Client: My target is a UPF0506 domain-containing protein from Paragonimus, possibly just one domain of it: MMTGCVIFWSVLLLLTVKEARADDCKEVGEICDGTVFNRCCGELRCQRTFTSRGTCRQCIANGYLCGTDSHCCSKNCYFFQCRS

My starting antibody Fv is: VH: DVQLQESGPSLVKPSQTLSLTCSVTGDSVTSNVWSWIRKFPGNRLEYMGYVIDEENTDYNPSLKSRISITRDTSKNQYYLDLNSVTTEDTATYYCANGQLDYWGQGTLVTVSA VL: DIVLTQSPATLSVTPGNSVSLSCRASQSIGNDLHWYQQKSHESPRLLIKYTSTRASGIPSRFRGRGRGTRFRLSINSVETEDFGMYFCQQNIKFHATFGGGTKLEIK

The predicted pose of the binder on its target:
């Protein structure tokens, strides 16, 4: 499995960026905006729409922006929105 | 009122990296999902991947070993990098949003020695 | 991957007549089937989303129907501006795939 090589290069860049801003990550309920400057801590996800800043959550509620199923509370990311 | 415009080279040599820029006007690059799609000679369309932000990107599995899609919020742009191109990568490249209802005009990239 | 098969590859029609284009999915995609038009030297234009919902500004002569694995786009009373390529597209699971297209041309 070569997912490690791709993840390693991406993780190396992300780790460099994360280390530079690890002190500034946002906790549950704090404001995030989908940029690295307002990144949620750890496994938290920025619950936001296309047009507004959001808040960091453990999982993303229905109607909010997602990239993958596992980010949604519903475990269903459909066309970049969490859905039942 | 959202407008997307592709830019970059029209000719790339085999084994090199194809690098394209999509300039976004009328909206912030942080406020949408941004995609790359290509159309081969013969009218076949292929979805290449998307970027939402630095933590949320994904790619067509057929390209995953050699594609990168990134954004620059200060320039309001997003980018395609496709490594190790061959003549089979000759296509018209489109930037588009994630819902695929806003498209750029497309740019033809020819991969030739 | 979910394969979308469009038929016919080419459809010749006299303006004023009606046509129907077919798209078949290799597995069920519910209603997650969208239709695009692409004329020469233009970018794709969204016509129909979610099987039957017309996109903003699309004339009512364009109608979509279907379910599961079988979908159709109907164009009632074809106009001269309707000639070009038509593609179906699905996104029920990442990643999107497109049909091979139907060329609508003047008879």

Where does it sit?

Consultant: Mostly on target loops. The heavy chain meets Gly34, Val36, Arg39, Arg48, Phe50, Leu65, Gly67, Phe79, Phe80 and helical His71; the light chain meets Tyr78 and Phe79. Numbering is sequential along each chain. All structures and effects here come from computation, not measurement. Each variant is compared with the template, the best design so far.

Client: What does heavy-chain S31K + E55Q + Q99F do?

Consultant: Predicted affinity falls. Originally, Ser31 grazes target Phe50, Glu55 rests against Arg39 and Gln99 against Phe79. Removing an acid beside arginine may hurt, but no reliable pose emerges to check.

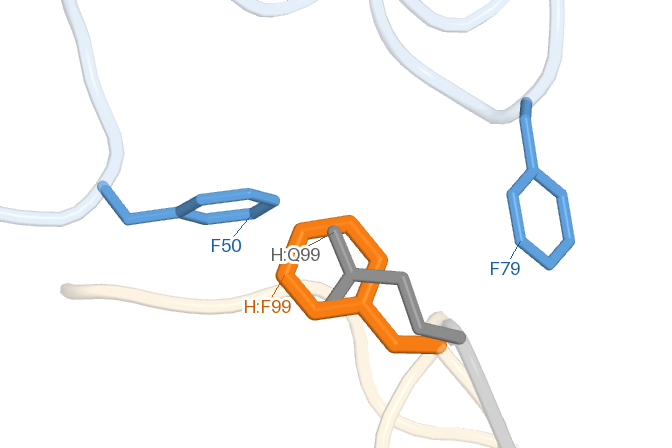
Heavy-chain Q99F overlaid on the template pose near target Phe50 and Phe79, with the old side chain gray, the new orange and target residues blue. Each close-up shows one of several predicted models, with close polar atoms joined by dashes; the text counts only contacts that most of the models share.

Client: And heavy-chain N56R + light-chain Y50D?

Consultant: The rank holds level. Arg56 trades asparagine's hydrogen bond to target His71 for packing there and backbone bonds to Cys46 and Leu65, but approaches Arg48, where repulsion may offset the gain. Light-chain position 50 loses its faint contact with target Tyr78 and Phe79.

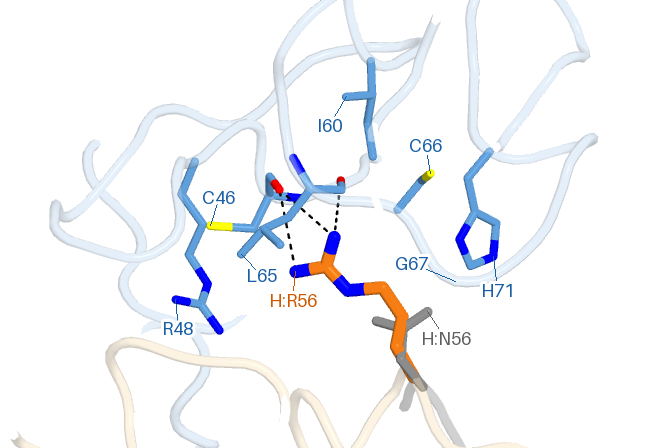
Heavy-chain N56R among target Cys46, Arg48, Leu65 and His71.

Client: What about heavy-chain E54L + light-chain D32W?

Consultant: Predicted affinity is essentially unchanged. Leu54 packs on target Val36 as glutamate does. Trp32 lies against target Tyr78, Phe79 and Arg83 but gives up aspartate's hydrogen bond to Tyr78. Heavy-chain Arg71 also loses its bond to target Gly34, so added packing may merely replace polar contacts.

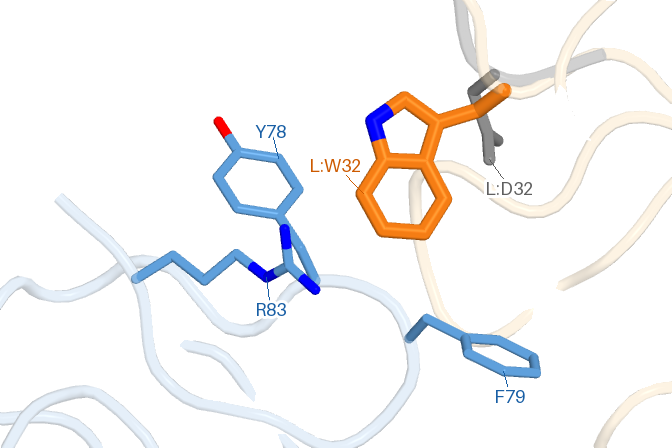
Light-chain D32W beside target Tyr78, Phe79 and Arg83.

Client: Heavy-chain T30Y + Y50Q + E55D?

Consultant: It ranks lower, with its placement uncertain. In the template, Thr30's backbone bonds to target Arg48, Glu55 meets Arg39, and Tyr50 bonds to Gly67's backbone while covering Gly67 and Phe80. Losing that ring is one plausible cost.

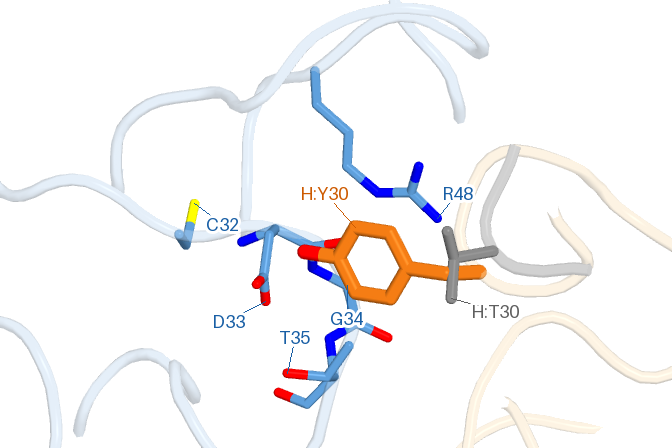
Heavy-chain T30Y overlaid on the template pose near target Thr35 and Arg48.

Client: How does heavy-chain Q99R fare alone?

Consultant: It ranks about the same. Arginine packs on target Phe79 as glutamine does, suggesting either long side chain can lie along the ring. Heavy-chain Arg71's bond to target Gly34 disappears without evident cost.

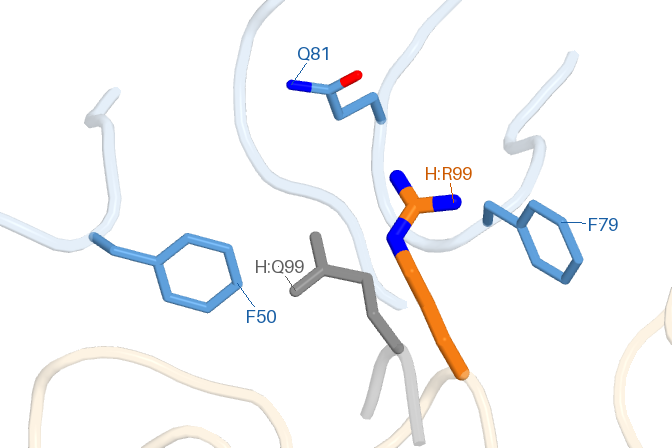
Heavy-chain Q99R near target Phe50, Phe79 and Gln81.

Client: And heavy-chain S31A + N56I + Q99L?

Consultant: Predicted affinity stays roughly level. Nonpolar groups replace the side chains facing target Phe50, His71 and Phe79, and isoleucine cannot keep the His71 hydrogen bond. The pose is too uncertain to explain the result.

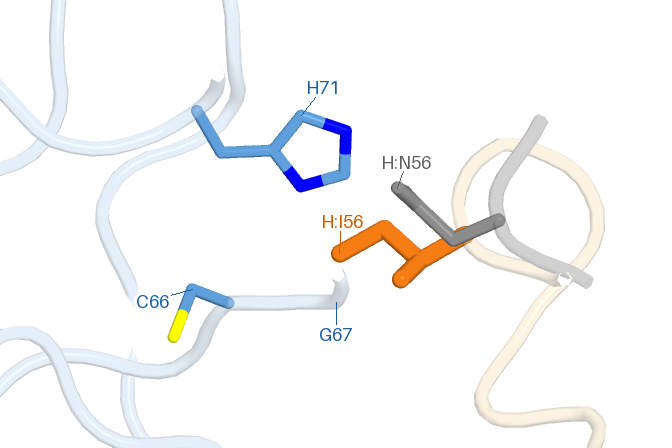
Heavy-chain N56I near target Cys66, Gly67 and His71.

Client: Heavy-chain I52L + N56F?

Consultant: Predicted affinity increases, and this becomes the template. Leu52 keeps the packing on target Leu65 and adds a backbone hydrogen bond to Arg48. Phe56 replaces the His71 hydrogen bond with packing across target Gly67, Thr68 and His71; glycine's exposed backbone plausibly suits a flat ring. Heavy-chain Asp53 gains a salt bridge to target Arg45, and Glu54 leaves Val36 for a backbone bond with Gly34. Neither substitution can take sole credit.

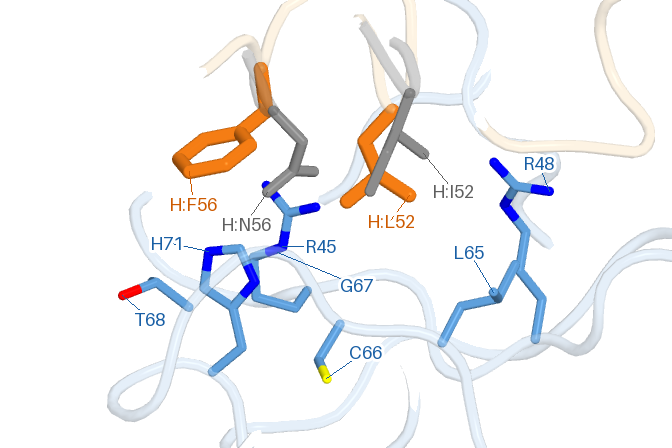
Heavy-chain I52L + N56F with target Arg48, Leu65, Gly67, Thr68 and His71.

Client: What comes of heavy-chain S31Q + D53E + G98S?

Consultant: Predicted affinity falls sharply, and no dependable pose remains. All three side chains grow, which might disturb Asp53's bridge to target Arg45, or crowd Phe50 and Thr51 beside Ser31, or Phe79 and Phe80 beside Gly98.

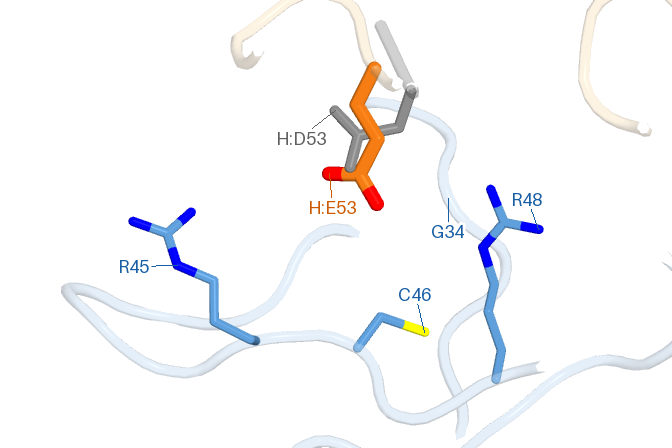
Heavy-chain D53E near target Gly34, Arg45 and Arg48.

Client: And heavy-chain E54D + E55D?

Consultant: This pair ranks lower. In the template, Glu54's backbone bonds to target Gly34 and Glu55 forms a salt bridge with Arg39. Both charges survive, so shortening the two together may alter the loop's fit, though the new arrangement is unresolved.

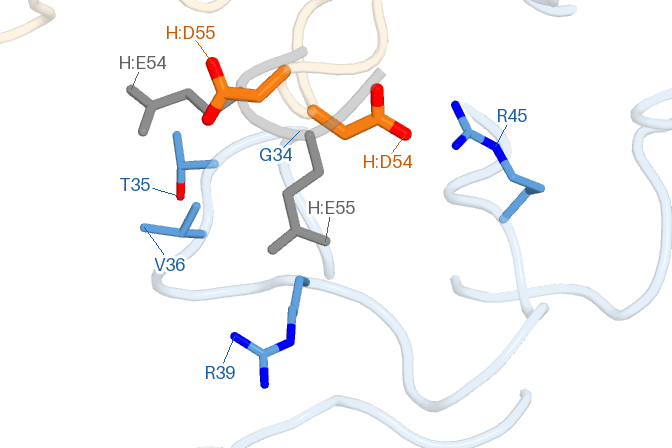
Heavy-chain E54D + E55D overlaid on the template pose near target Gly34, Val36 and Arg39.

Client: Heavy-chain S31T + L52G + light-chain Y50L?

Consultant: Predicted affinity decreases steeply. Ser31 and light-chain Tyr50 only brush the target, whereas glycine removes the side chain covering target Leu65 and may loosen the loop. Without a trustworthy pose, that remains a suspicion.

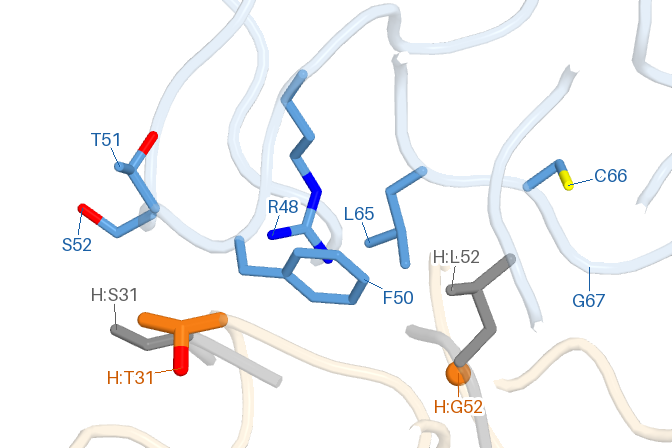
Heavy-chain S31T + L52G near target Arg48, Phe50 and Leu65.

Client: What about heavy-chain T30I + Y50P + L52V?

Consultant: The variant ranks lower and has no clear placement. Thr30 and Leu52 both make backbone bonds to target Arg48 in the template. Proline lacks tyrosine's hydroxyl and aromatic ring for target Gly67 and Phe80, and valine may fall short of Leu65.

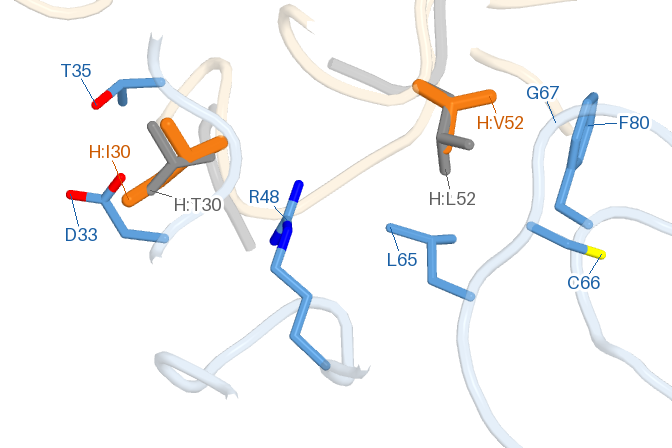
Heavy-chain L52V + T30I near target Thr35, Arg48 and Leu65.

Client: Heavy-chain L52F + G98I?

Consultant: Predicted affinity decreases. Both add bulk, where Leu52 meets target Leu65 and where Gly98 skims Phe79 and Phe80. Crowding is possible, but the modelled complex is too doubtful to show it.

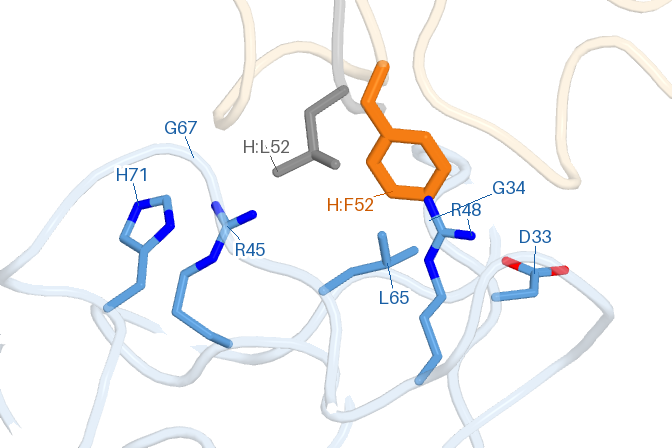
Heavy-chain L52F overlaid on the template pose near target Arg45, Arg48 and Leu65.

Client: And heavy-chain S31K + L52H + light-chain N91W?

Consultant: It ranks below the template, with no settled pose. Lysine adds charge near target Phe50, histidine puts a polar ring by Leu65, and tryptophan is much larger than the asparagine against Phe79. Any could be responsible.

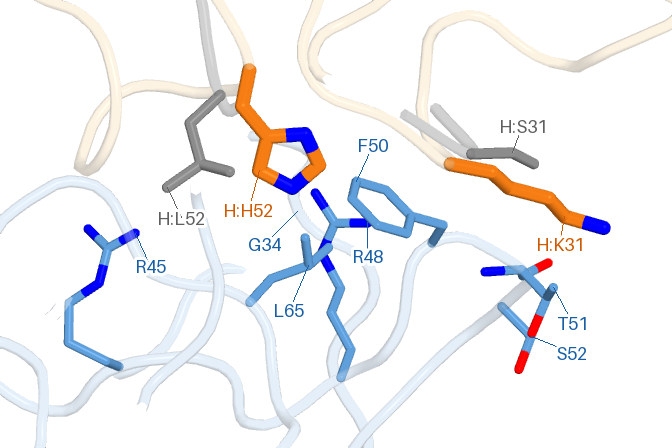
Heavy-chain L52H + S31K overlaid on the template pose near target Arg48, Phe50 and Leu65.

Client: Heavy-chain Y50G + E54M + light-chain N91R?

Consultant: Predicted affinity falls a long way. Glycine strips away the side chain serving target Gly67 and Phe80, methionine replaces the acid whose backbone bonds to Gly34, and arginine brings bulk and charge toward Phe79. The uncertain geometry cannot separate these effects.

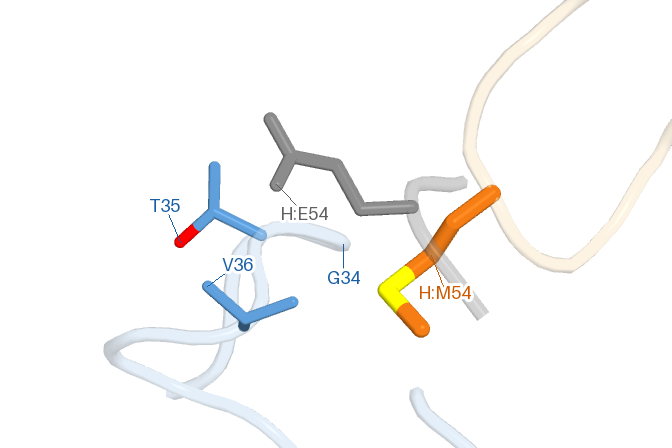
Heavy-chain E54M beside target Gly34, Thr35 and Val36.

Client: How about heavy-chain N32F + F56Y?

Consultant: That ranks lower. A large ring replaces Asn32 against target Phe50, and the ring over Gly67, Thr68 and His71 gains a hydroxyl. Either might fit poorly; no convincing pose tells us which.

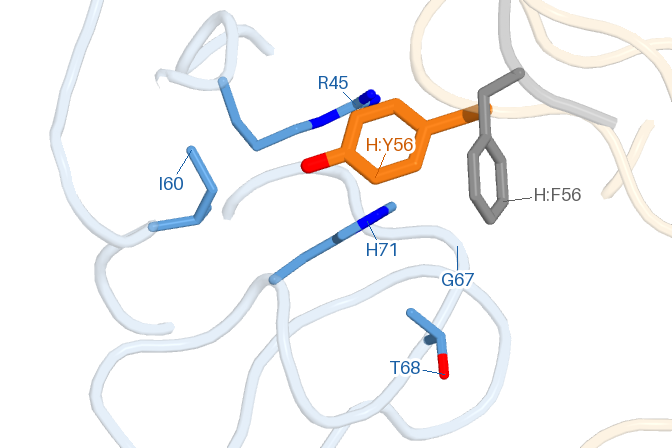
Heavy-chain F56Y overlaid on the template pose near target Gly67, Thr68 and His71.

Client: Heavy-chain E55D + D58N + light-chain A96F?

Consultant: Predicted affinity rises greatly, making this the template. Asp55 keeps the salt bridge to target Arg39, and Asn58 comes into light contact with Gly67. Phe96 packs on target Phe79 and Phe80, where alanine has no steady contact. That aromatic packing is a likely contributor, though it is not isolated. Heavy-chain Glu54 regains target Val36, while Asn32 loses Phe50, Asp53 its packing on Gly34, and Leu52 its bond to Arg48.

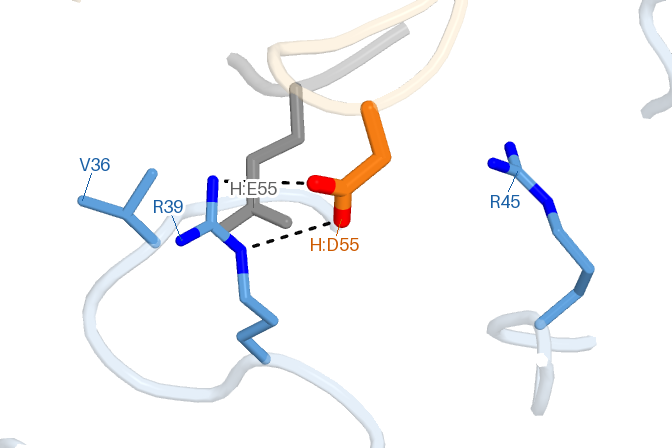
Heavy-chain E55D near target Val36, Arg39 and Arg45.

Client: And light-chain N91S?

Consultant: It ranks higher and is carried forward. Serine still packs on target Phe79, and its smaller size may let neighbours settle. Heavy-chain Gln99 gains a hydrogen bond to Phe79's backbone, and light-chain Asp32 exchanges its target Tyr78 contacts for a salt bridge with Arg83.

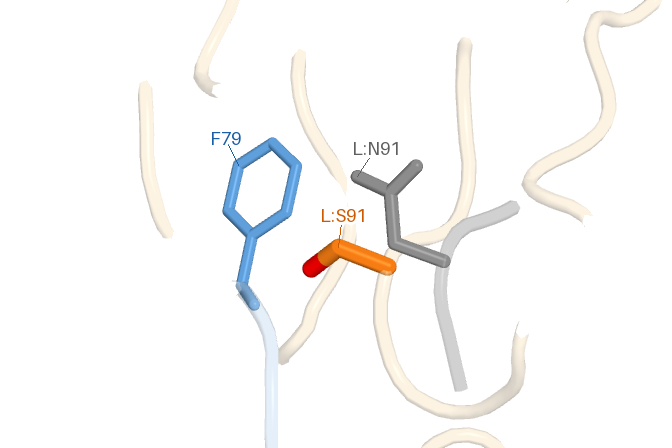
Light-chain N91S against target Phe79.

Client: Which design comes out best?

Consultant: The one combining heavy-chain I52L + E55D + N56F + D58N with light-chain N91S + A96F. It ranks far above the start, with a moderately confident predicted interface.

Its sequence is: VH: DVQLQESGPSLVKPSQTLSLTCSVTGDSVTSNVWSWIRKFPGNRLEYMGYVLDEDFTNYNPSLKSRISITRDTSKNQYYLDLNSVTTEDTATYYCANGQLDYWGQGTLVTVSA VL: DIVLTQSPATLSVTPGNSVSLSCRASQSIGNDLHWYQQKSHESPRLLIKYTSTRASGIPSRFRGRGRGTRFRLSINSVETEDFGMYFCQQSIKFHFTFGGGTKLEIK

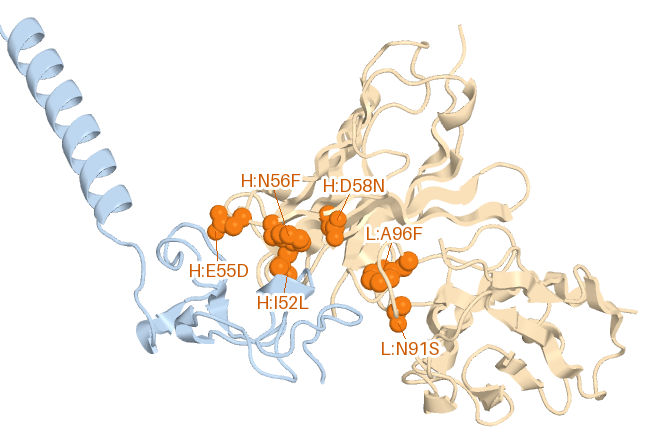
The whole final complex, with the target pale blue, the binder pale orange and side chains differing from the start as orange spheres.

Client: So what does this target want?

Consultant: The predictions favor enclosing its aromatic patch: light-chain Phe96 and heavy-chain Gln99 on target Phe79 and Phe80, heavy-chain Val33 on Phe50 and Phe80, light-chain Ile92 on Tyr78, and a small serine at light-chain 91 beside Phe79. They favor heavy-chain Tyr50 and Phe56 as rings over target Gly67, and Leu52 against Leu65. Acids suit the target's arginines: heavy-chain Asp53 for Arg45, Asp55 for Arg39 and light-chain Asp32 for Arg83.

They discourage replacing heavy-chain Tyr50 or Leu52, enlarging heavy-chain Gly98, and placing bulky residues at light-chain 91. Those warnings come from combined substitutions with uncertain poses, so treat them as tentative.